# Nanobody design against an HD-GYP domain-containing protein

The target is an HD-GYP domain-containing protein from Clostridium argentinense.

Target sequence: MNDIELHCIRVSYLAYNFAKYLNLAEREQFALKEAGALHDFGKLYIDRDILFKKETLNRNEIFIIKQHPILGYDVLKNIKIDSNVLRVILEHHERVDGSGYPNGLRNDEIFYMSKIISLCDSFDAMINIRCYKDKLTFIESMLEIENNLNHQFDEFYGLKFISFLKENKSKLIYM

Starting nanobody, numbered sequentially rather than by an antibody scheme: EVQLVESGGGLVQAGGSLRLSCVASGIDISNEVLAWYRQPPGNERDWVATIFYDITVYADSVKGRFTVSRDNAKNTLYLQMNSLEPEDTATYYCWDLFNGIWGQGTLVTVSS

Co-folded model of the target and the binder:
Amino acid sequence: MNDIELHCIRVSYLAYNFAKYLNLAEREQFALKEAGALHDFGKLYIDRDILFKKETLNRNEIFIIKQHPILGYDVLKNIKIDSNVLRVILEHHERVDGSGYPNGLRNDEIFYMSKIISLCDSFDAMINIRCYKDKLTFIESMLEIENNLNHQFDEFYGLKFISFLKENKSKLIYM
Amino acid sequence: EVQLVESGGGLVQAGGSLRLSCVASGIDISNEVLAWYRQPPGNERDWVATIFYDITVYADSVKGRFTVSRDNAKNTLYLQMNSLEPEDTATYYCWDLFNGIWGQGTLVTVSS
Repeated sequence: MNDIELHCIRVSYLAYNFAKYLNLAEREQFALKEAGALHDFGKLYIDRDILFKKETLNRNEIFIIKQHPILGYDVLKNIKIDSNVLRVILEHHERVDGSGYPNGLRNDEIFYMSKIISLCDSFDAMINIRCYKDKLTFIESMLEIENNLNHQFDEFYGLKFISFLKENKSKLIYM
Repeated sequence: EVQLVESGGGLVQAGGSLRLSCVASGIDISNEVLAWYRQPPGNERDWVATIFYDITVYADSVKGRFTVSRDNAKNTLYLQMNSLEPEDTATYYCWDLFNGIWGQGTLVTVSS
């Protein structure tokens, strides 16, 4: 669980600072900070043996993990939190080409804050969270984002995020 | 400055009970995501329970035995631990998600 907690803190930090870089209003900056912190809340409801499995996950285990956006949304919709944050929790694994989950939304259906959190979430996973062997370098992660514009990531926010990363490299490396 | 301070740990016999406290300062806990974690000797920190408003979530290993709660007037998070087992021996930490802040920990030892 420690890696998930640190991930959520880093995504919250990234989203907040990227929102400032974009000159979003203060209210939107705080919503993105909160969304970053909460995006993975649904993972609290996933079997720890599956969530922290070190071996390659099978198809059923992957399906179970993919439920966390729905699980988080369903639990948190009943309390008084920002509806924009709720939407990001549900959508943060949607892909602009419609290949994401849980609803298979396309670019024009995905909320812009979900597009922002998707970038922050993916970047943090690339540089901090081991998937198999090695983390990506800072430069490799920017290339991966660029290569996935209009497939995984919105092009406008993706290009802005790459610029944000370049301009803030020294600050972000020590994150 | 945000601080979290745990207390209430100690030595207890198997089957016994303890209540841990986590006093917060520098924040109002009523709107925070707060959690208890524990670190058994020689092991990694492990999630125990989370509270956010009236939502509570528990690790399977403690469900039915532990209860997380809070007193907003005292700005304090609690963990009531019942039916303690030797496997519950750990340093217990409170954590605040939105500020990313850990307490110093309080040691619970459950003797068989």

All structures and binding effects described here are computed predictions, and none has been measured.

## The CDR2 and CDR3 side chains

Carrying I55V/F98I, the binder is predicted to attach far less firmly than its parent, the starting design. In the parent, Ile55 of CDR2 rests on target Val75 and Ile79, while Phe98 of CDR3 covers target Glu34, Ala37 and Leu38. The candidate has no reliable docked structure. Both replacements are smaller and may leave gaps, though their effects cannot be separated.

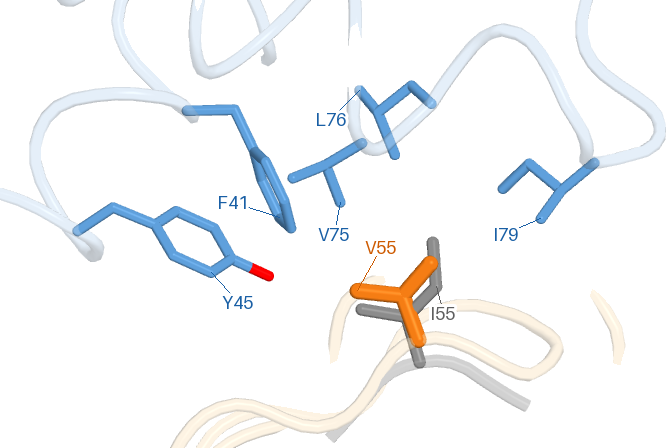
I55V near target Phe41, Val75 and Ile79, with the old side chain gray, the new one orange and target residues blue. These views use one predicted model apiece and draw its polar contacts as dashes; the discussion ignores those that don't recur across predictions.

For this binder, W95G/G100P greatly hinders predicted binding. In CDR3, the parent's Trp95 lies against target Glu5 and Ile9, and Gly100 only grazes Ile9. No convincing complex emerges. Glycine removes the whole side chain at 95 and proline restricts the backbone at 100, so either could unsettle the loop.

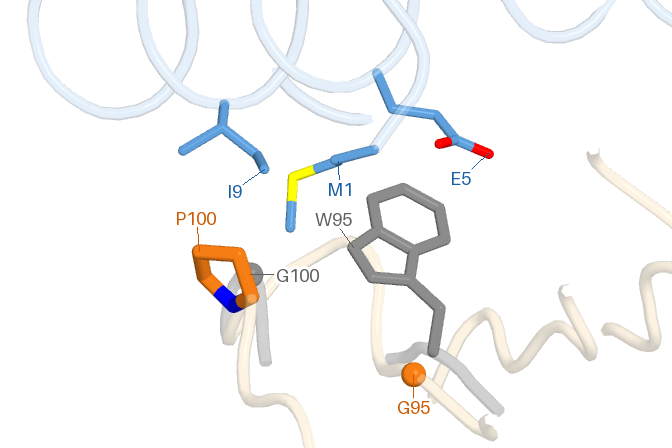
W95G/G100P with target Met1, Glu5 and Ile9.

The next candidate carries V57I/L97Q and underperforms the parent in modelled binding. Ile57 keeps valine's contacts with target Leu44 and Tyr45 and also reaches Phe41. Gln97 replaces leucine's packing against target Ala37 with a hydrogen bond to that residue's backbone. The bond may not repay the cost of taking a polar amide out of water, although the edit at 57 could also be responsible.

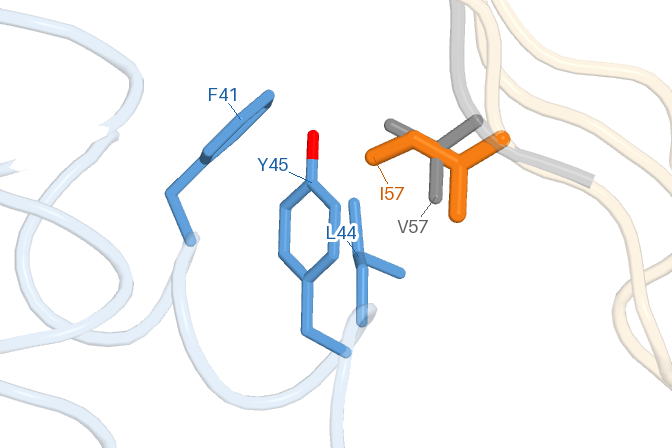
V57I beside target Phe41, Leu44 and Tyr45.

In computed binding, the F52Y/I55L/L97F candidate is severely impaired. The parent's Phe52 sits in a hydrophobic patch formed by target Leu38, Phe41, Leu76, Ile79 and Ile81, with binder Ile55 alongside and Leu97 over at target Ala37. The edits add a hydroxyl, move a branch and introduce a ring. Crowding is possible, but without a dependable binding mode the contacts cannot show the cause.

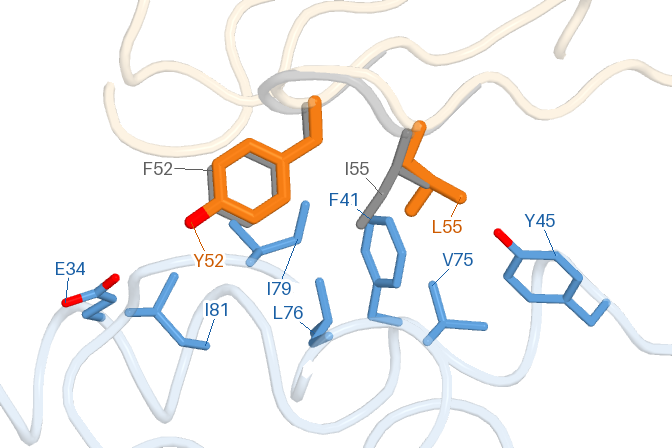
F52Y/I55L among target Phe41, Val75, Leu76, Ile79 and Ile81.

D54G/F98Y is predicted to strongly disfavor complex formation. The binder's Asp54 has no lasting contact with the target, whereas Phe98 lies on target Glu34, Ala37 and Leu38. The candidate finds no settled position. Tyrosine's hydroxyl may fit poorly on that surface, or glycine may loosen CDR2.

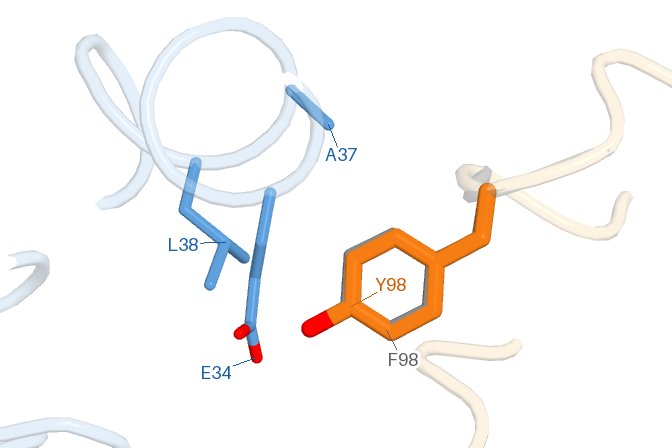
F98Y, laid onto the parent's pose, with target Glu34, Ala37 and Leu38.

Built from the same parent, F52L/L97D/F98Y is predicted to be by far the weaker binder, with no credible placement on the target. Leu52 offers the hydrophobic patch less surface than phenylalanine, and Asp97 puts a charge where leucine met target Ala37. Tyr98 appears again, but never alone, so its share of the loss is unknown.

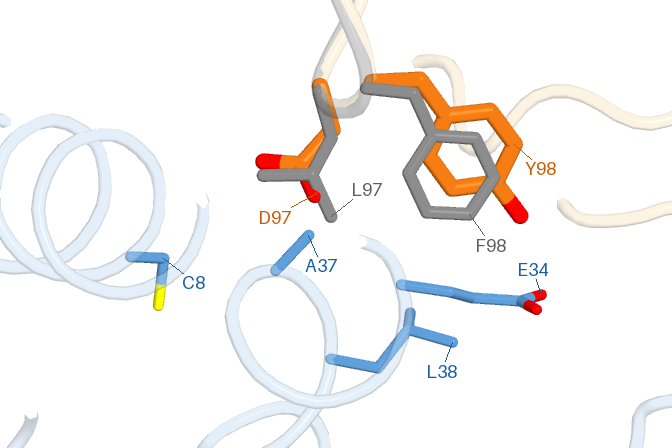
F98Y and L97D, laid onto the parent's pose, near target Cys8, Glu34, Ala37 and Leu38.

## Around target Phe41 and Leu44

With T50V/G100L, the binder is expected to hold the target much less firmly. The parent's Thr50 in CDR2 touches target Leu44, and valine swaps its hydroxyl for a methyl at nearly the same size. Leu100 adds bulk where glycine skims target Ile9. The new contacts cannot be trusted, but a second loss involving Gly100 suggests that CDR3 may need its flexibility or small size.

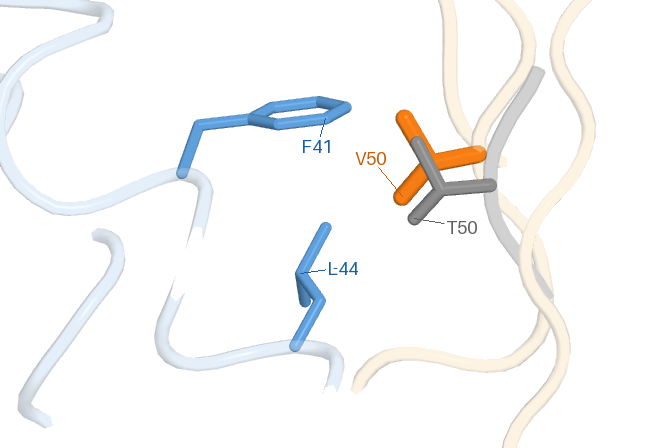
T50V next to target Phe41 and Leu44.

F52D/G100R sharply hinders binding in the prediction, which yields no well-defined complex. Asp52 replaces the ring lying among target Leu38, Phe41 and Leu76 with a carboxylate, a costly group to bury against nonpolar side chains. Arg100 again displaces the binder's glycine, so either edit could account for the loss.

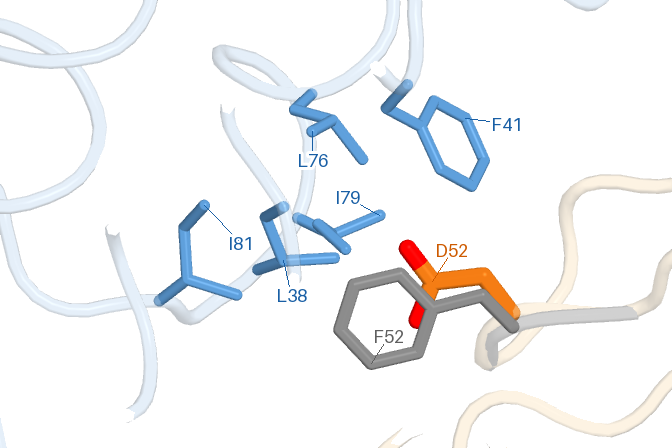
F52D, laid onto the parent's pose, facing target Leu38, Phe41, Leu76, Ile79 and Ile81.

The candidate with F52I/V57I falls far short of the parent in predicted binding and docks unreliably. The binder's Val57 normally meets target Leu44 and Tyr45, and isoleucine there has already appeared in a milder loss. That casts suspicion on Ile52, which is hydrophobic but lacks phenylalanine's broad, flat face.

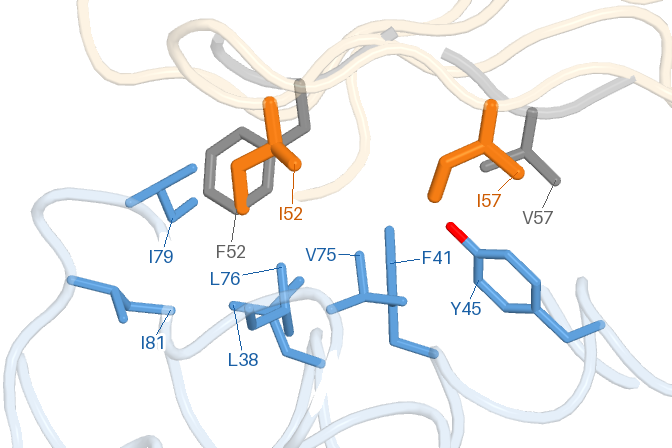
F52I/V57I with target Leu38, Phe41, Tyr45, Leu76 and Ile79.

## CDR1, CDR3 and the target's first helix

As for V33L/W95I, modelled binding is improved. In CDR1, Val33 only brushes target Leu38 and Phe41, but the longer Leu33 settles against both and against Ala37. Ile95 gives up tryptophan's packing on target Glu5 and Ile9, keeping just a light touch on Ile9. Meanwhile, binder Leu97 moves from target Ala37 to Glu5, and binder Asn99 gains a hydrogen bond to target Lys33.

Leucine plausibly fills a gap while the smaller residue at 95 lets CDR3 resettle, though neither edit is tested alone. This candidate becomes the parent.

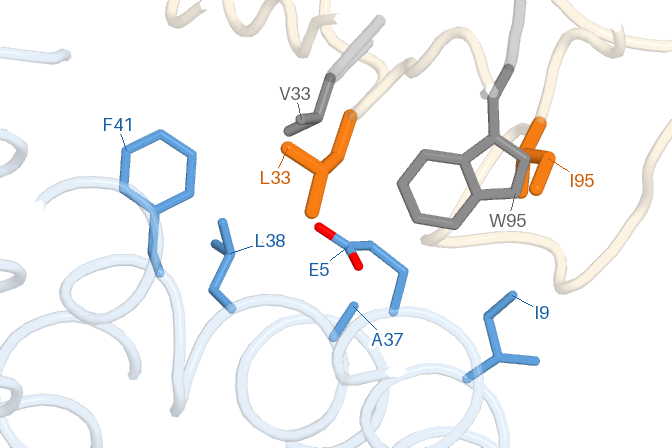
V33L/W95I with target Glu5, Ile9, Ala37, Leu38 and Phe41.

E32Q/L97F likely favors complex formation. Neither glutamate nor glutamine at binder position 32 makes a steady target contact. Phe97 lies on target Glu5 and Ile9, as Leu97 does in the parent, and the bond from binder Asn99 to target Lys33 disappears. The contacts do not explain the gain well. A ring may cover the helix more fully, or removing a negative charge may help near the target's acidic residues. Both edits pass into the new parent.

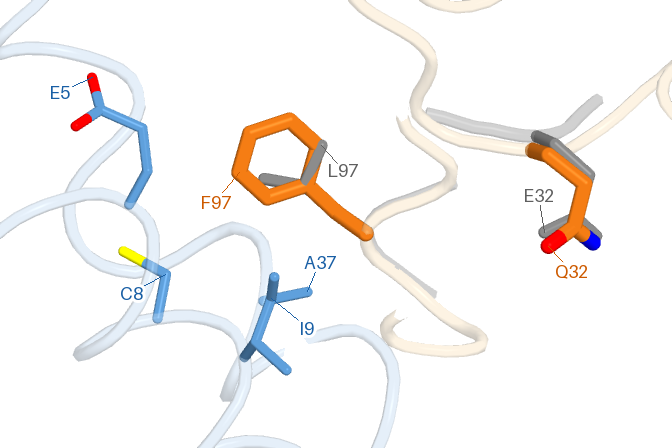
L97F/E32Q, with target Glu5, Cys8, Ile9 and Ala37.

## The aromatic positions and their neighbors

Made from this parent, T50Y/F52Y/I55L is predicted to be the stronger binder. Tyr50 meets target Leu44, as threonine did, with a larger side chain. Tyr52 keeps target Leu38, Leu76 and Ile81 but loses Ile79, and Leu55 retains isoleucine's contacts with target Phe41, Val75 and Ile79. Binder Val57 now reaches Phe41, and target Arg48 exchanges packing against framework Trp47 for a salt bridge with framework Asp46. The candidate becomes the parent.

It contains F52Y, I55L and L97F, the very combination that fares so badly in the starting design. Their effect therefore seems to depend on the accompanying residues at 32, 33, 50 and 95. One possibility is that removing the bulky Trp95 makes room for Phe97.

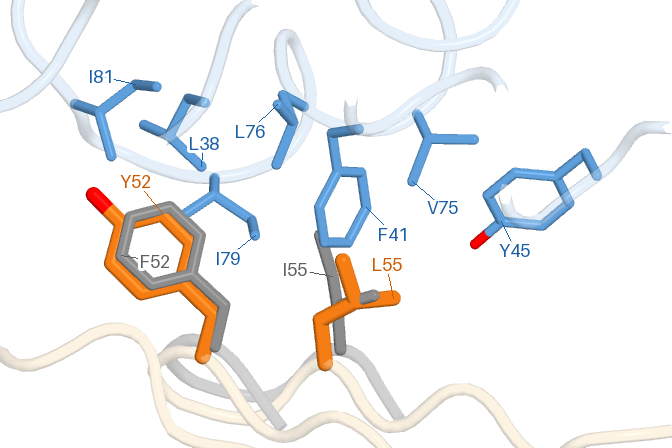
I55L/F52Y among target Leu38, Phe41, Val75, Leu76, Ile79 and Ile81.

Carrying Y50F/I95M/F97M, the binder is predicted to grip far less firmly. Phe50 still touches target Leu44. Met95 meets target Ile9 instead of Glu5, and Met97 keeps Glu5 but loses the ring's contacts with Cys8 and Ile9. Binder Arg45 loses its salt bridge to Glu5, binder Leu33 leaves target Leu38, and binder Trp102 leaves target Leu6.

New framework contacts with target Met1 and Asn2 do not appear to compensate. Flexible methionines may brace the helix poorly, although the missing hydroxyl at 50 could matter too.

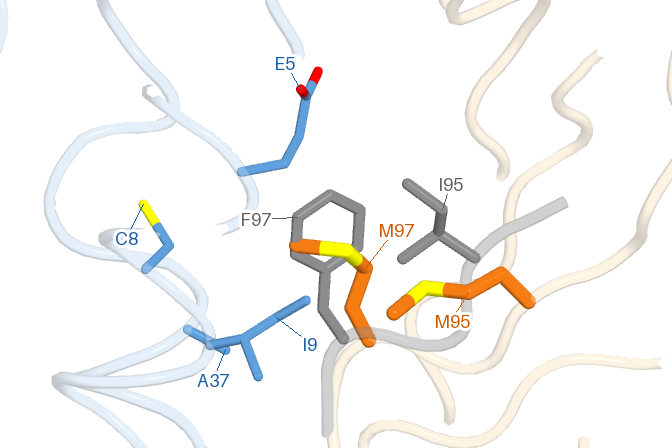
F97M/I95M against target Glu5, Cys8, Ile9 and Ala37.

L33K/Y50S/Y52D heavily hinders computed binding, leaving no trustworthy arrangement of the two proteins. In the parent, Leu33 meets target Leu38, Tyr50 meets Leu44, and Tyr52 meets Leu38, Leu76 and Ile81. Two charged residues and a small polar one probably strip this nonpolar surface of suitable partners.

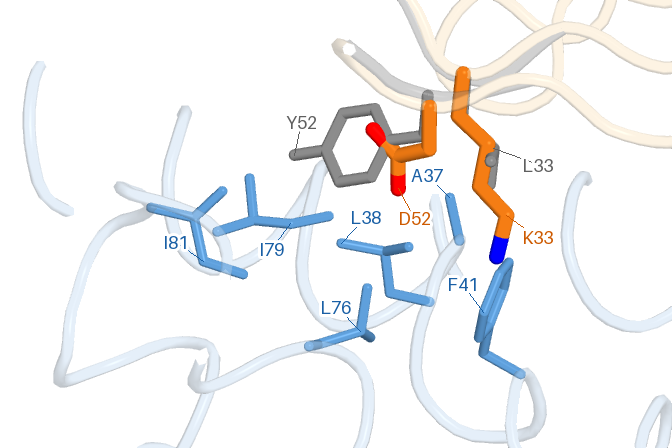
L33K and Y52D, laid onto the parent's pose, near target Leu38, Phe41, Leu76 and Ile81.

The Y52V/F98N candidate greatly underperforms the parent in predicted binding. Val52 touches target Phe41 but no longer reaches Leu38, Leu76 or Ile81. Asn98 loses phenylalanine's packing on target Glu34, Ala37 and Leu38, along with the backbone hydrogen bond to Lys33, and makes only glancing contacts. Binder Ile95 also leaves target Glu5. New hydrogen bonds, from binder Tyr53 to the target's Lys80 backbone and binder Asn99 to target Lys33, seem a poor exchange for the two rings.

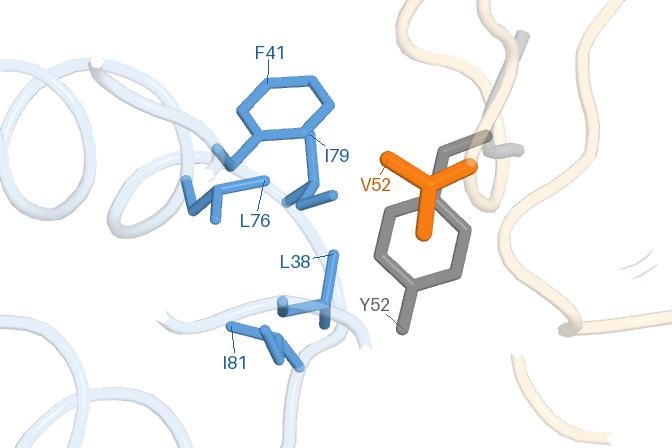
Y52V with target Leu38, Phe41, Leu76, Ile79 and Ile81.

## The interface as a whole

The best design carries E32Q/V33L/T50Y/F52Y/I55L/W95I/L97F. Its interface is modelled with confidence, and its predicted binding is far better than that of the starting nanobody.

Final sequence: EVQLVESGGGLVQAGGSLRLSCVASGIDISNQLLAWYRQPPGNERDWVAYIYYDLTVYADSVKGRFTVSRDNAKNTLYLQMNSLEPEDTATYYCIDFFNGIWGQGTLVTVSS

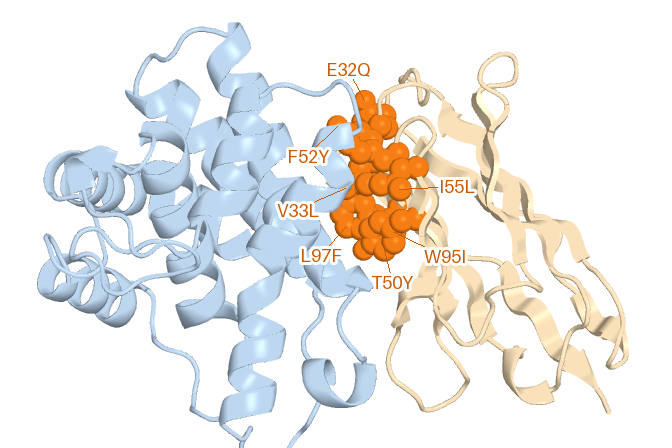
The final complex, with the target pale blue, the binder pale orange and side chains that differ from the start as orange spheres.

The predictions favor broad, mostly nonpolar coverage of the target's helices. On the CDR2 side, that means an aromatic residue at binder position 52 against target Leu38, Leu76 and Ile81, and Tyr50 on target Leu44. Aliphatic side chains complete the patch: binder Leu33 on target Leu38, Leu55 on Phe41, Val75 and Ile79, and Val57 on Phe41, Leu44 and Tyr45.

In CDR3, they favor Phe98 over target Glu34, Ala37 and Leu38, and Phe97 over target Glu5, Cys8 and Ile9, paired with a compact Ile95. The best design also has salt bridges from framework Arg45 to target Glu5 and from framework Asp46 to target Arg48, though neither position is varied.

The predictions argue against charges at 33, 52 or 97, a non-aromatic residue at 52, and replacing Phe98 or Gly100. Extra hydrogen bonds do not appear to make up for lost packing. Because every candidate combines edits, these preferences are inferences, and an edit that fares poorly in one parent may still suit another.